# Fitting a helical minibinder to ribosome-binding factor A

How do you cover a greasy helix face when charged side chains run through and around it? That was the problem on ribosome-binding factor A from an Alphaproteobacteria bacterium, where the site combined leucines, isoleucine and valine with several carboxylates and a proline-containing loop. All structures and binding outcomes here were predicted by modelling, not measured.

Target sequence: MTRSRGGPPSQRQLRVGEAVRHALVAVLARGEVRDPGLEALGHGTLVTVSEVRMSPDLKHATCFVTPLGGGDATELVRALKRVAPWLRAEVARAVTLKFAPDLHFQPDTSFDDAARLDQLITQVTDGAS

Starting 74-residue binder: NRRILRRLRRKLRRLMYSKLSPEERLESMREIFRLARQSGNDEIFDAALPFLRKKFERMGMSDEDFDRFVAENQ

This is the structural model for those sequences.
């Protein structure tokens, strides 16, 4: 067994992060959020929540997001920040934690990296035919 | 070669777009690393490393954790 230096996130942090991620996705999919910025994104108001990183005390959740289909997440993050208290309350109803964590939103730029990698793989795979 | 790359693409897309547990995400990242290396394509491998490092960071893991992951899977 290998012990880390200062510790990767605990199994509990990872499990809670996944529970919050799942709950947040479900809440957003219901379409009940009323925010002018999210509505202005149109049918692109669907949100990919790629990762939720929990603080060690489980009081804070950093939620990495991107708009469905990609693009600039700046307006998406601003909109989610405006409705974060409402989202927190909804997530609290969906998870079995004794308290809901505060939600903090950041853009996830790893989708650009994934798209490039996928494109490279596809070019090599399809180009050989 | 083609089989390796098709599996790599499948694992990548699953990691990005499927609902995976943290354990499943970590296993997928290990598989992506191994498949990218086994592909023999330097451009693909060089693109995979910074992507995986970023995914590790998003999960709350340090650069030291990633360096250990690379060492353990070479």
């Amino acid at each position: 067994m290998t012990r880390s230096r200062g510790g990767p996130p605990s199994q509990r942090q990872l499990r809670v992060g996944e529970a919050v991620r799942h709950a947040l996705v479900a809440v957003l999919a219901r379409g009940e959020v009323r925010d002018p910025g999210l509505e202005a994104l149109g049918h692109g108001t669907l949100v990919t929540v790629s990762e939720v990183r929990m603080s060690p005390d489980l009081k804070h959740a950093t939620c990495f997001v991107t708009p469905l289909g990609g693009g600039d997440a700046t307006e998406l993050v601003r909109a989610l920040k405006r409705v974060a208290p409402w989202l927190r309350a909804e997530v609290a109803r969906a998870v079995t934690l004794k308290f809901a964590p505060d939600l903090h939103f950041q853009p996830d730029t790893s989708f650009d990296d994934a798209a490039r990698l996928d494109q490279l793989i596809t070019q090599v795979t399809d180009g050989a035919s | 070669n083609r089989r390796i790359l098709r599996r790599l693409r499948r694992k990548l897309r699953r990691l990005m777009y499927s609902k995976l547990s943290p354990e499943e995400r970590l296993e997928s990242m290990r598989e992506i690393f191994r498949l990218a290396r086994q592909s023999g394509n330097d451009e693909i491998f060089d693109a995979a490393l910074p992507f995986l490092r970023k995914k590790f960071e998003r999960m709350g893991m340090s650069d030291e954790d990633f360096d250990r992951f690379v060492a353990e899977n070479q």

Each variant was made from the best design up to that point, the working design, and compared with it. Changed residues always belong to the binder, and their contact partners to the target.

## Variant 1: Y17L and K54P

Binder Tyr17 rested against target Phe111, while Lys54 in helix 3 hydrogen-bonded to Thr109, touched Ser110 and formed a salt bridge with Asp113. With both replaced, the binder ended up with far worse predicted binding. Neither new residue held a steady contact. Proline may also have distorted the helix, since it lacks a backbone NH, but the two changes could not be judged separately.

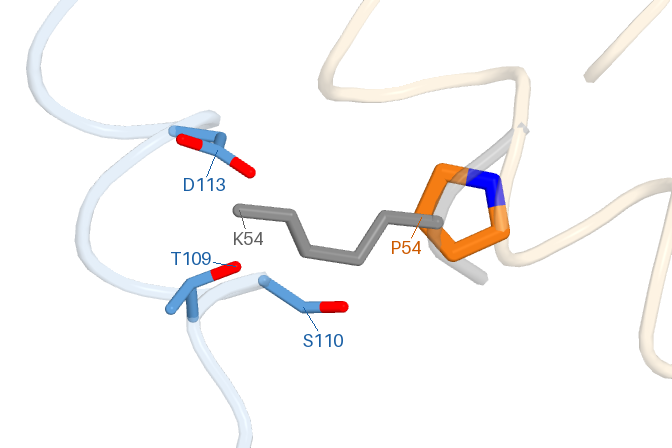
K54P beside target Thr109, Ser110 and Asp113, with the old side chain gray, the new one orange and target residues blue. Throughout, dashed lines are the polar contacts of just the one model drawn; some don't hold up in repeat predictions, and the text doesn't count them.

## Variant 2: L8F and M59E

Binder Leu8 touched target Ile121, and Met59 lay against Glu51. Once L8F and M59E were introduced, the modelled interaction weakened. Phe8 reached both Leu117 and Ile121, but Glu59 only grazed Arg53, and the binder shifted on the target. Repulsion from target Glu51 or the ring's extra bulk could have been responsible.

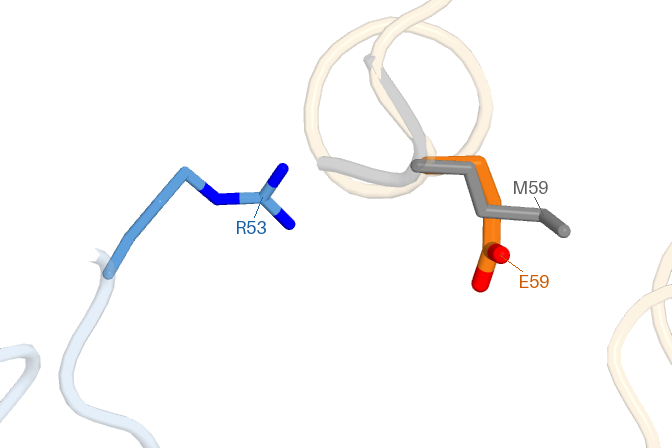
M59E near target Arg53, with the old binder superimposed on the new pose.

## Variant 3: M61F

Met61, in a binder loop, contacted target Pro9. The M61F variant was expected to bind more strongly than the starting design. Phe61 covered both Pro8 and Pro9, probably because a flat aromatic face stacks well against proline rings. Binder Asp65 also gained a contact with Pro8, and Ile44 with Val124. M61F was carried forward.

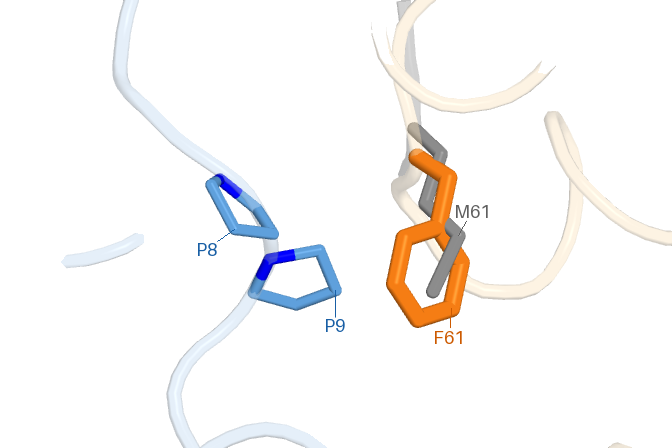
M61F with target Pro8 and Pro9.

## Variant 4: K55Y

Binder Lys55 in helix 3 only brushed target Ser110. With K55Y, predicted affinity fell sharply. Tyr55 found no steady partner, and the contacts of binder Pro22 with Glu18 and Ile44 with Val124 disappeared. Losing a positive charge near an acidic surface may have mattered, though the contacts did not explain so large a drop.

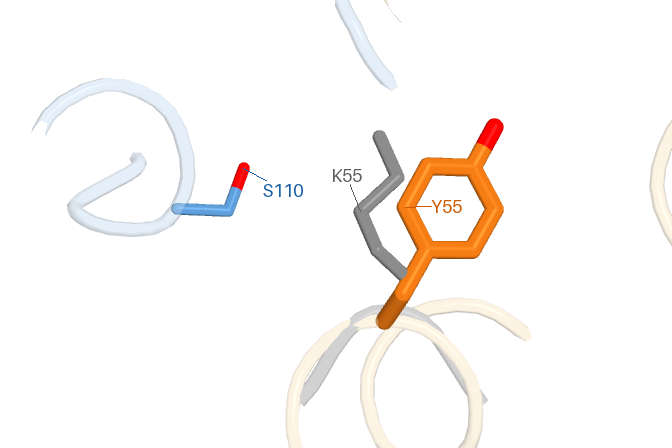
K55Y near target Ser110.

## Variant 5: R13K

Arg13 in binder helix 1 formed a salt bridge with target Asp118. As for R13K, modelled binding ended up about as good as before. The shorter lysine hardly reached Asp118, which suggested that this bridge contributed little. The working design kept arginine.

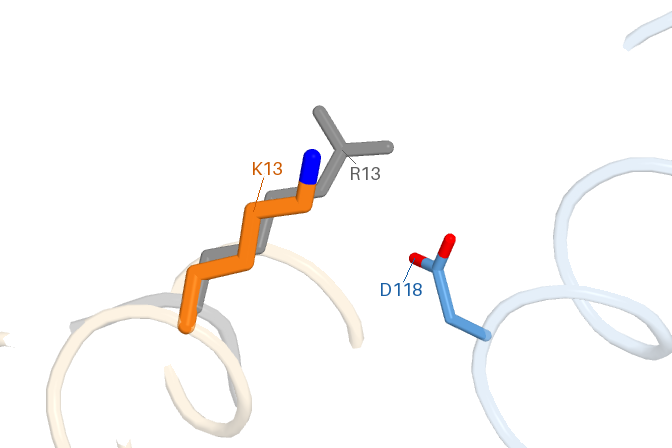
R13K beside target Asp118.

## Variant 6: R9S and R58N

Binder Arg9 lay across target Asp118 and Ile121, forming a salt bridge with the former and a hydrogen bond to Thr122. Arg58 touched Glu51 and Phe64 and paired with Asp108. Once both arginines were replaced, the predicted interaction strengthened.

Ser9 hydrogen-bonded to Asp118, and Asn58 to Asp108 while keeping the Glu51 and Phe64 contacts. Binder Phe51 and Lys55 also settled against Ser110. Short polar groups may have satisfied the carboxylates with less cost in side-chain freedom, although neither change was tested alone. Both joined M61F in the working design.

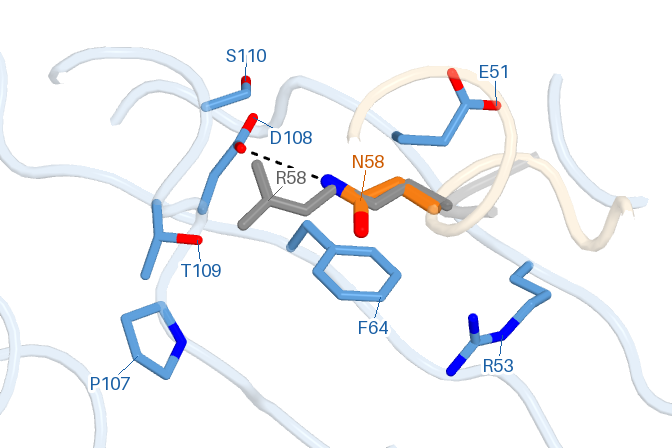
R58N among target Glu51, Arg53, Phe64, Asp108 and Ser110.

## Variant 7: R25Y and K54L

Binder Arg25 in helix 2 bridged target Glu18 and Glu51, despite the nearby positive charge of Arg21. Lys54 by now touched only Ser110. This variant was expected to bind far more weakly than the working design. No reliable bound arrangement emerged, so new contacts could not be read. Removing two positive charges beside acidic patches was a plausible cause.

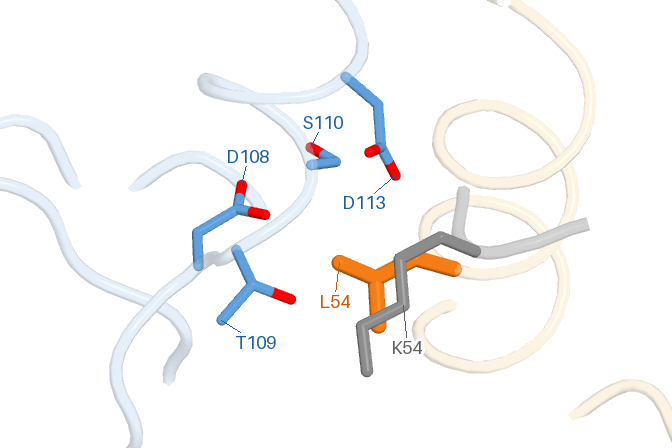
K54L near target Asp108, Thr109, Ser110 and Asp113, with the variant superimposed on the earlier design's pose.

## Variant 8: F51L and K54H

In helix 3, binder Phe51 covered target Ser110, Asp113 and Ala114, and Lys54 touched Ser110. After F51L and K54H, predicted affinity held about level. Leu51 kept the same partners, so an aromatic ring seemed unnecessary there. His54 hydrogen-bonded to Thr109 and Asp113, but binder Ala48 lost its contact with Leu117. Neither change was kept.

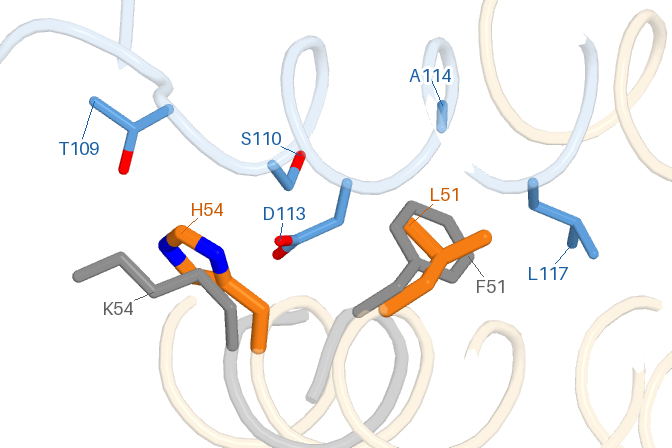
F51L and K54H with target Thr109, Ser110, Asp113, Ala114 and Leu117.

## Variant 9: R13V and P22A

Binder Arg13 paired with target Asp118, and Pro22 in helix 2 touched Leu14 and Glu18. With R13V and P22A, the binder was predicted to do about as well as before. Val13 made no lasting contact and Ala22 kept only Leu14, again suggesting that the Arg13 bridge was dispensable. The working design stayed as it was.

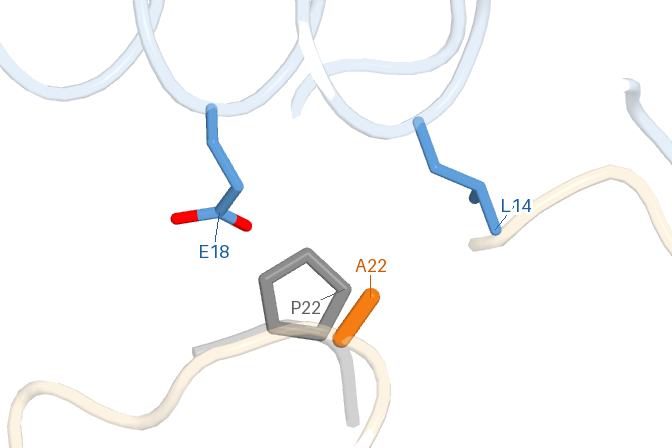
P22A beside target Leu14 and Glu18.

## Variant 10: S9N and L12M

Binder Ser9 hydrogen-bonded to target Asp118, while Leu12 sat against Ala114, Leu117 and Asp118. Once S9N and L12M were in place, the modelled interaction persisted roughly unaltered. Asn9 kept the hydrogen bond and added Ile121, and Met12 retained leucine's partners. Each probably preserved the chemistry that mattered, but neither was adopted.

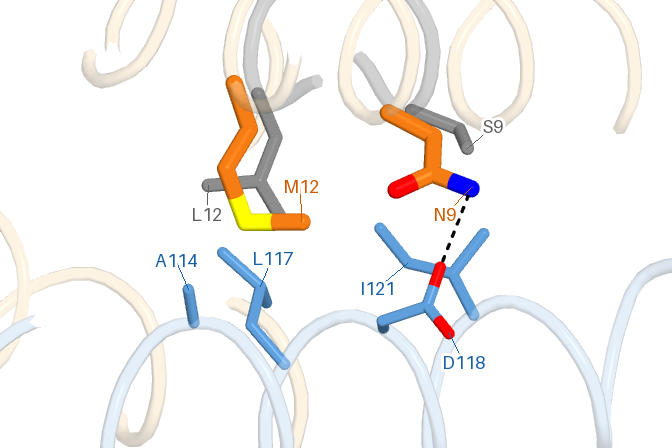
L12M and S9N with target Ala114, Leu117, Asp118 and Ile121.

## Variant 11: R13P and K55E

Binder Arg13 formed its bridge to target Asp118, and Lys55 rested on Ser110. The variant carrying R13P and K55E was expected to bind much more weakly than the working design. The model could not place it with confidence. Proline may have disrupted helix 1, and glutamate may have been repelled by target Asp108; either could have been enough.

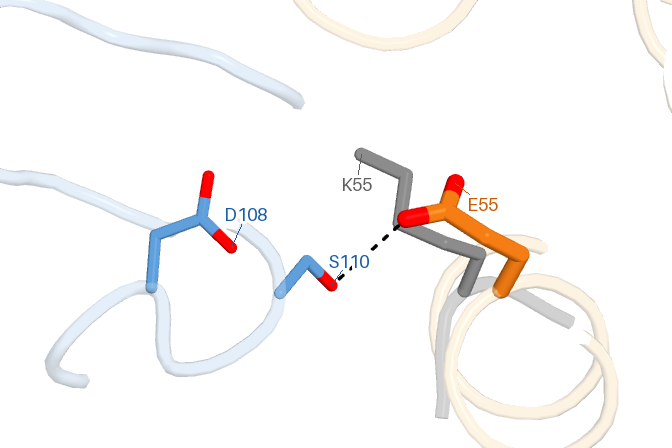
K55E near target Asp108 and Ser110.

## Variant 12: R13G and M59L

Here the starting points were binder Arg13, paired with target Asp118, and Met59, touching Glu51. Predicted affinity worsened with R13G and M59L. Gly13 had no steady contact, whereas Leu59 still touched Glu51 and binder Lys55 gained salt bridges to Glu51 and Asp108. Since the Arg13 bridge had seemed expendable, glycine's poor helix propensity was a likelier cause, though leucine could not be excluded.

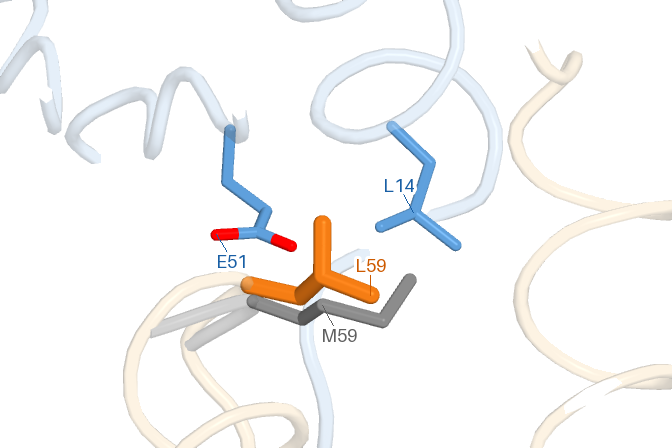
M59L with target Leu14 and Glu51.

## Variant 13: F61D and D65S

Binder Phe61 covered target Pro8 and Pro9, and Asp65 in helix 4 touched Pro8. With F61D and D65S, modelled binding ended up far worse. Asp61 reached only Pro8, which Ser65 scarcely met. A small carboxylate was probably a poor match for nonpolar proline rings, consistent with variant 3, but D65S may have contributed.

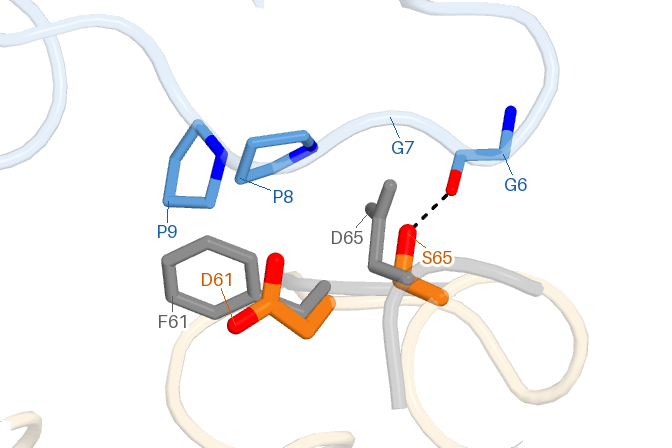
F61D and D65S along target Gly6, Gly7, Pro8 and Pro9.

## Variant 14: M16I and P50A

Binder Met16 in helix 1 spanned target Phe111 and Ala114, while Pro50 in helix 3 just grazed Asp113. Once M16I and P50A were introduced, the predicted interaction weakened greatly. Ile16 kept Phe111 but lost Ala114, and Ala50 remained marginal. Branched isoleucine may have lacked methionine's reach, or removing the proline may have reshaped helix 3.

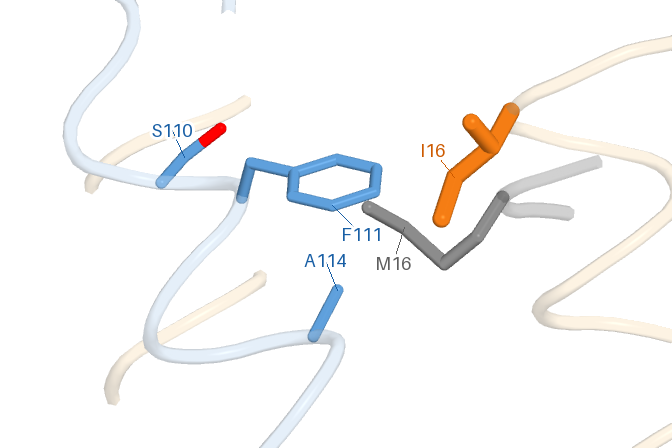
M16I beside target Ser110, Phe111 and Ala114.

## Variant 15: I44F and D65V

Binder Ile44 in helix 3 nestled against target Leu120, Ile121 and Val124, and Asp65 touched Pro8. This variant was expected to bind far more weakly than the working design. Phe44 kept the same partners, but binder Ala48 lost Leu117, and Val65 hardly reached Pro8. The larger ring may have propped the helices apart, although losing Asp65, as in variant 13, was another possible cause.

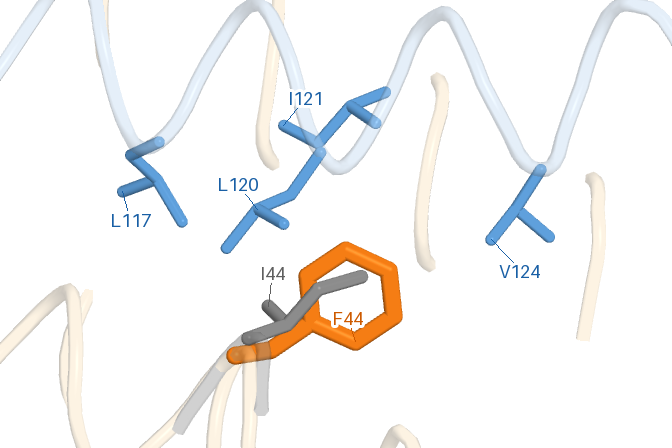
I44F with target Leu117, Leu120, Ile121 and Val124.

## Variant 16: E23F

Binder Glu23 in helix 2 made only glancing contact with target Gln11. With E23F, predicted affinity was essentially maintained. Phe23 found no steady partner, so the ring apparently had nothing to cover at this edge of the site. The change was not kept.

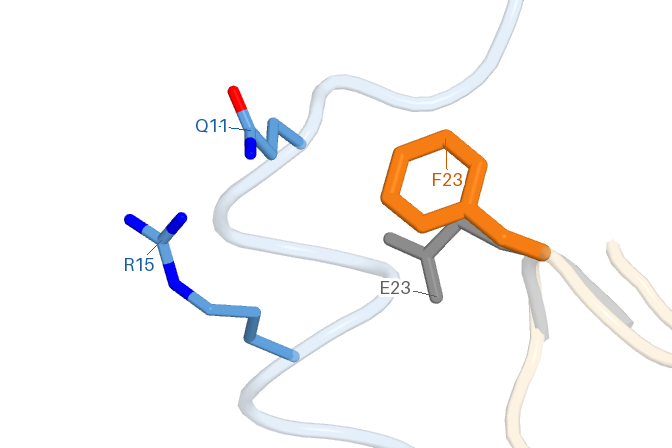
E23F near target Gln11 and Arg15.

## What this target wants from a binder

The best design was variant 6, carrying R9S, R58N and M61F. It had a confidently modelled interface and far better predicted binding than the start.

Final sequence: NRRILRRLSRKLRRLMYSKLSPEERLESMREIFRLARQSGNDEIFDAALPFLRKKFENMGFSDEDFDRFVAENQ

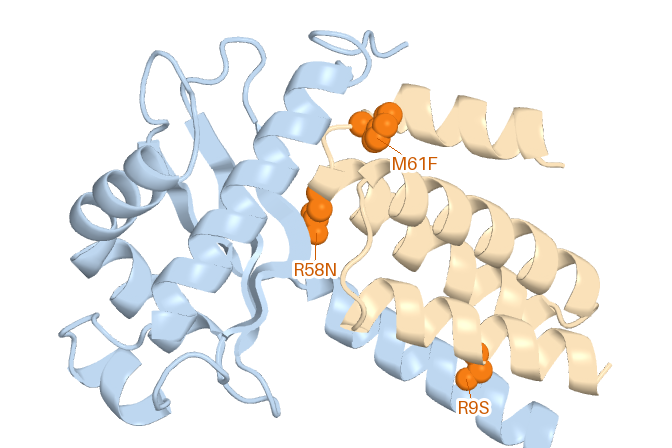
The final complex, with the target pale blue, the binder pale orange and side chains that differ from the start as orange spheres.

The predictions favored nonpolar side chains along the target helix from Phe111 to Val124, supplied by binder Leu5, Leu8, Leu12, Met16, Ile44 and Phe51, with Tyr17 on Phe111. Methionine at binder position 12 and leucine at 51 appeared acceptable. An aromatic ring at 61, over target Pro8 and Pro9, was the only improvement traced to a single change.

At the acidic spots, they favored short hydrogen-bonding residues at binder positions 9 and 58 as a pair, facing target Asp118 and Asp108. They also favored keeping Lys55 and, less certainly, Arg25 and a polar residue at 54. Binder positions 13 and 23 were more forgiving.

The clearest single change to avoid was tyrosine at binder position 55. Evidence from paired changes also argued against introducing proline or glycine into the helices, larger rings at 8 or 44, isoleucine at 16, acidic residues at 55, 59 or 61, and replacing Asp65.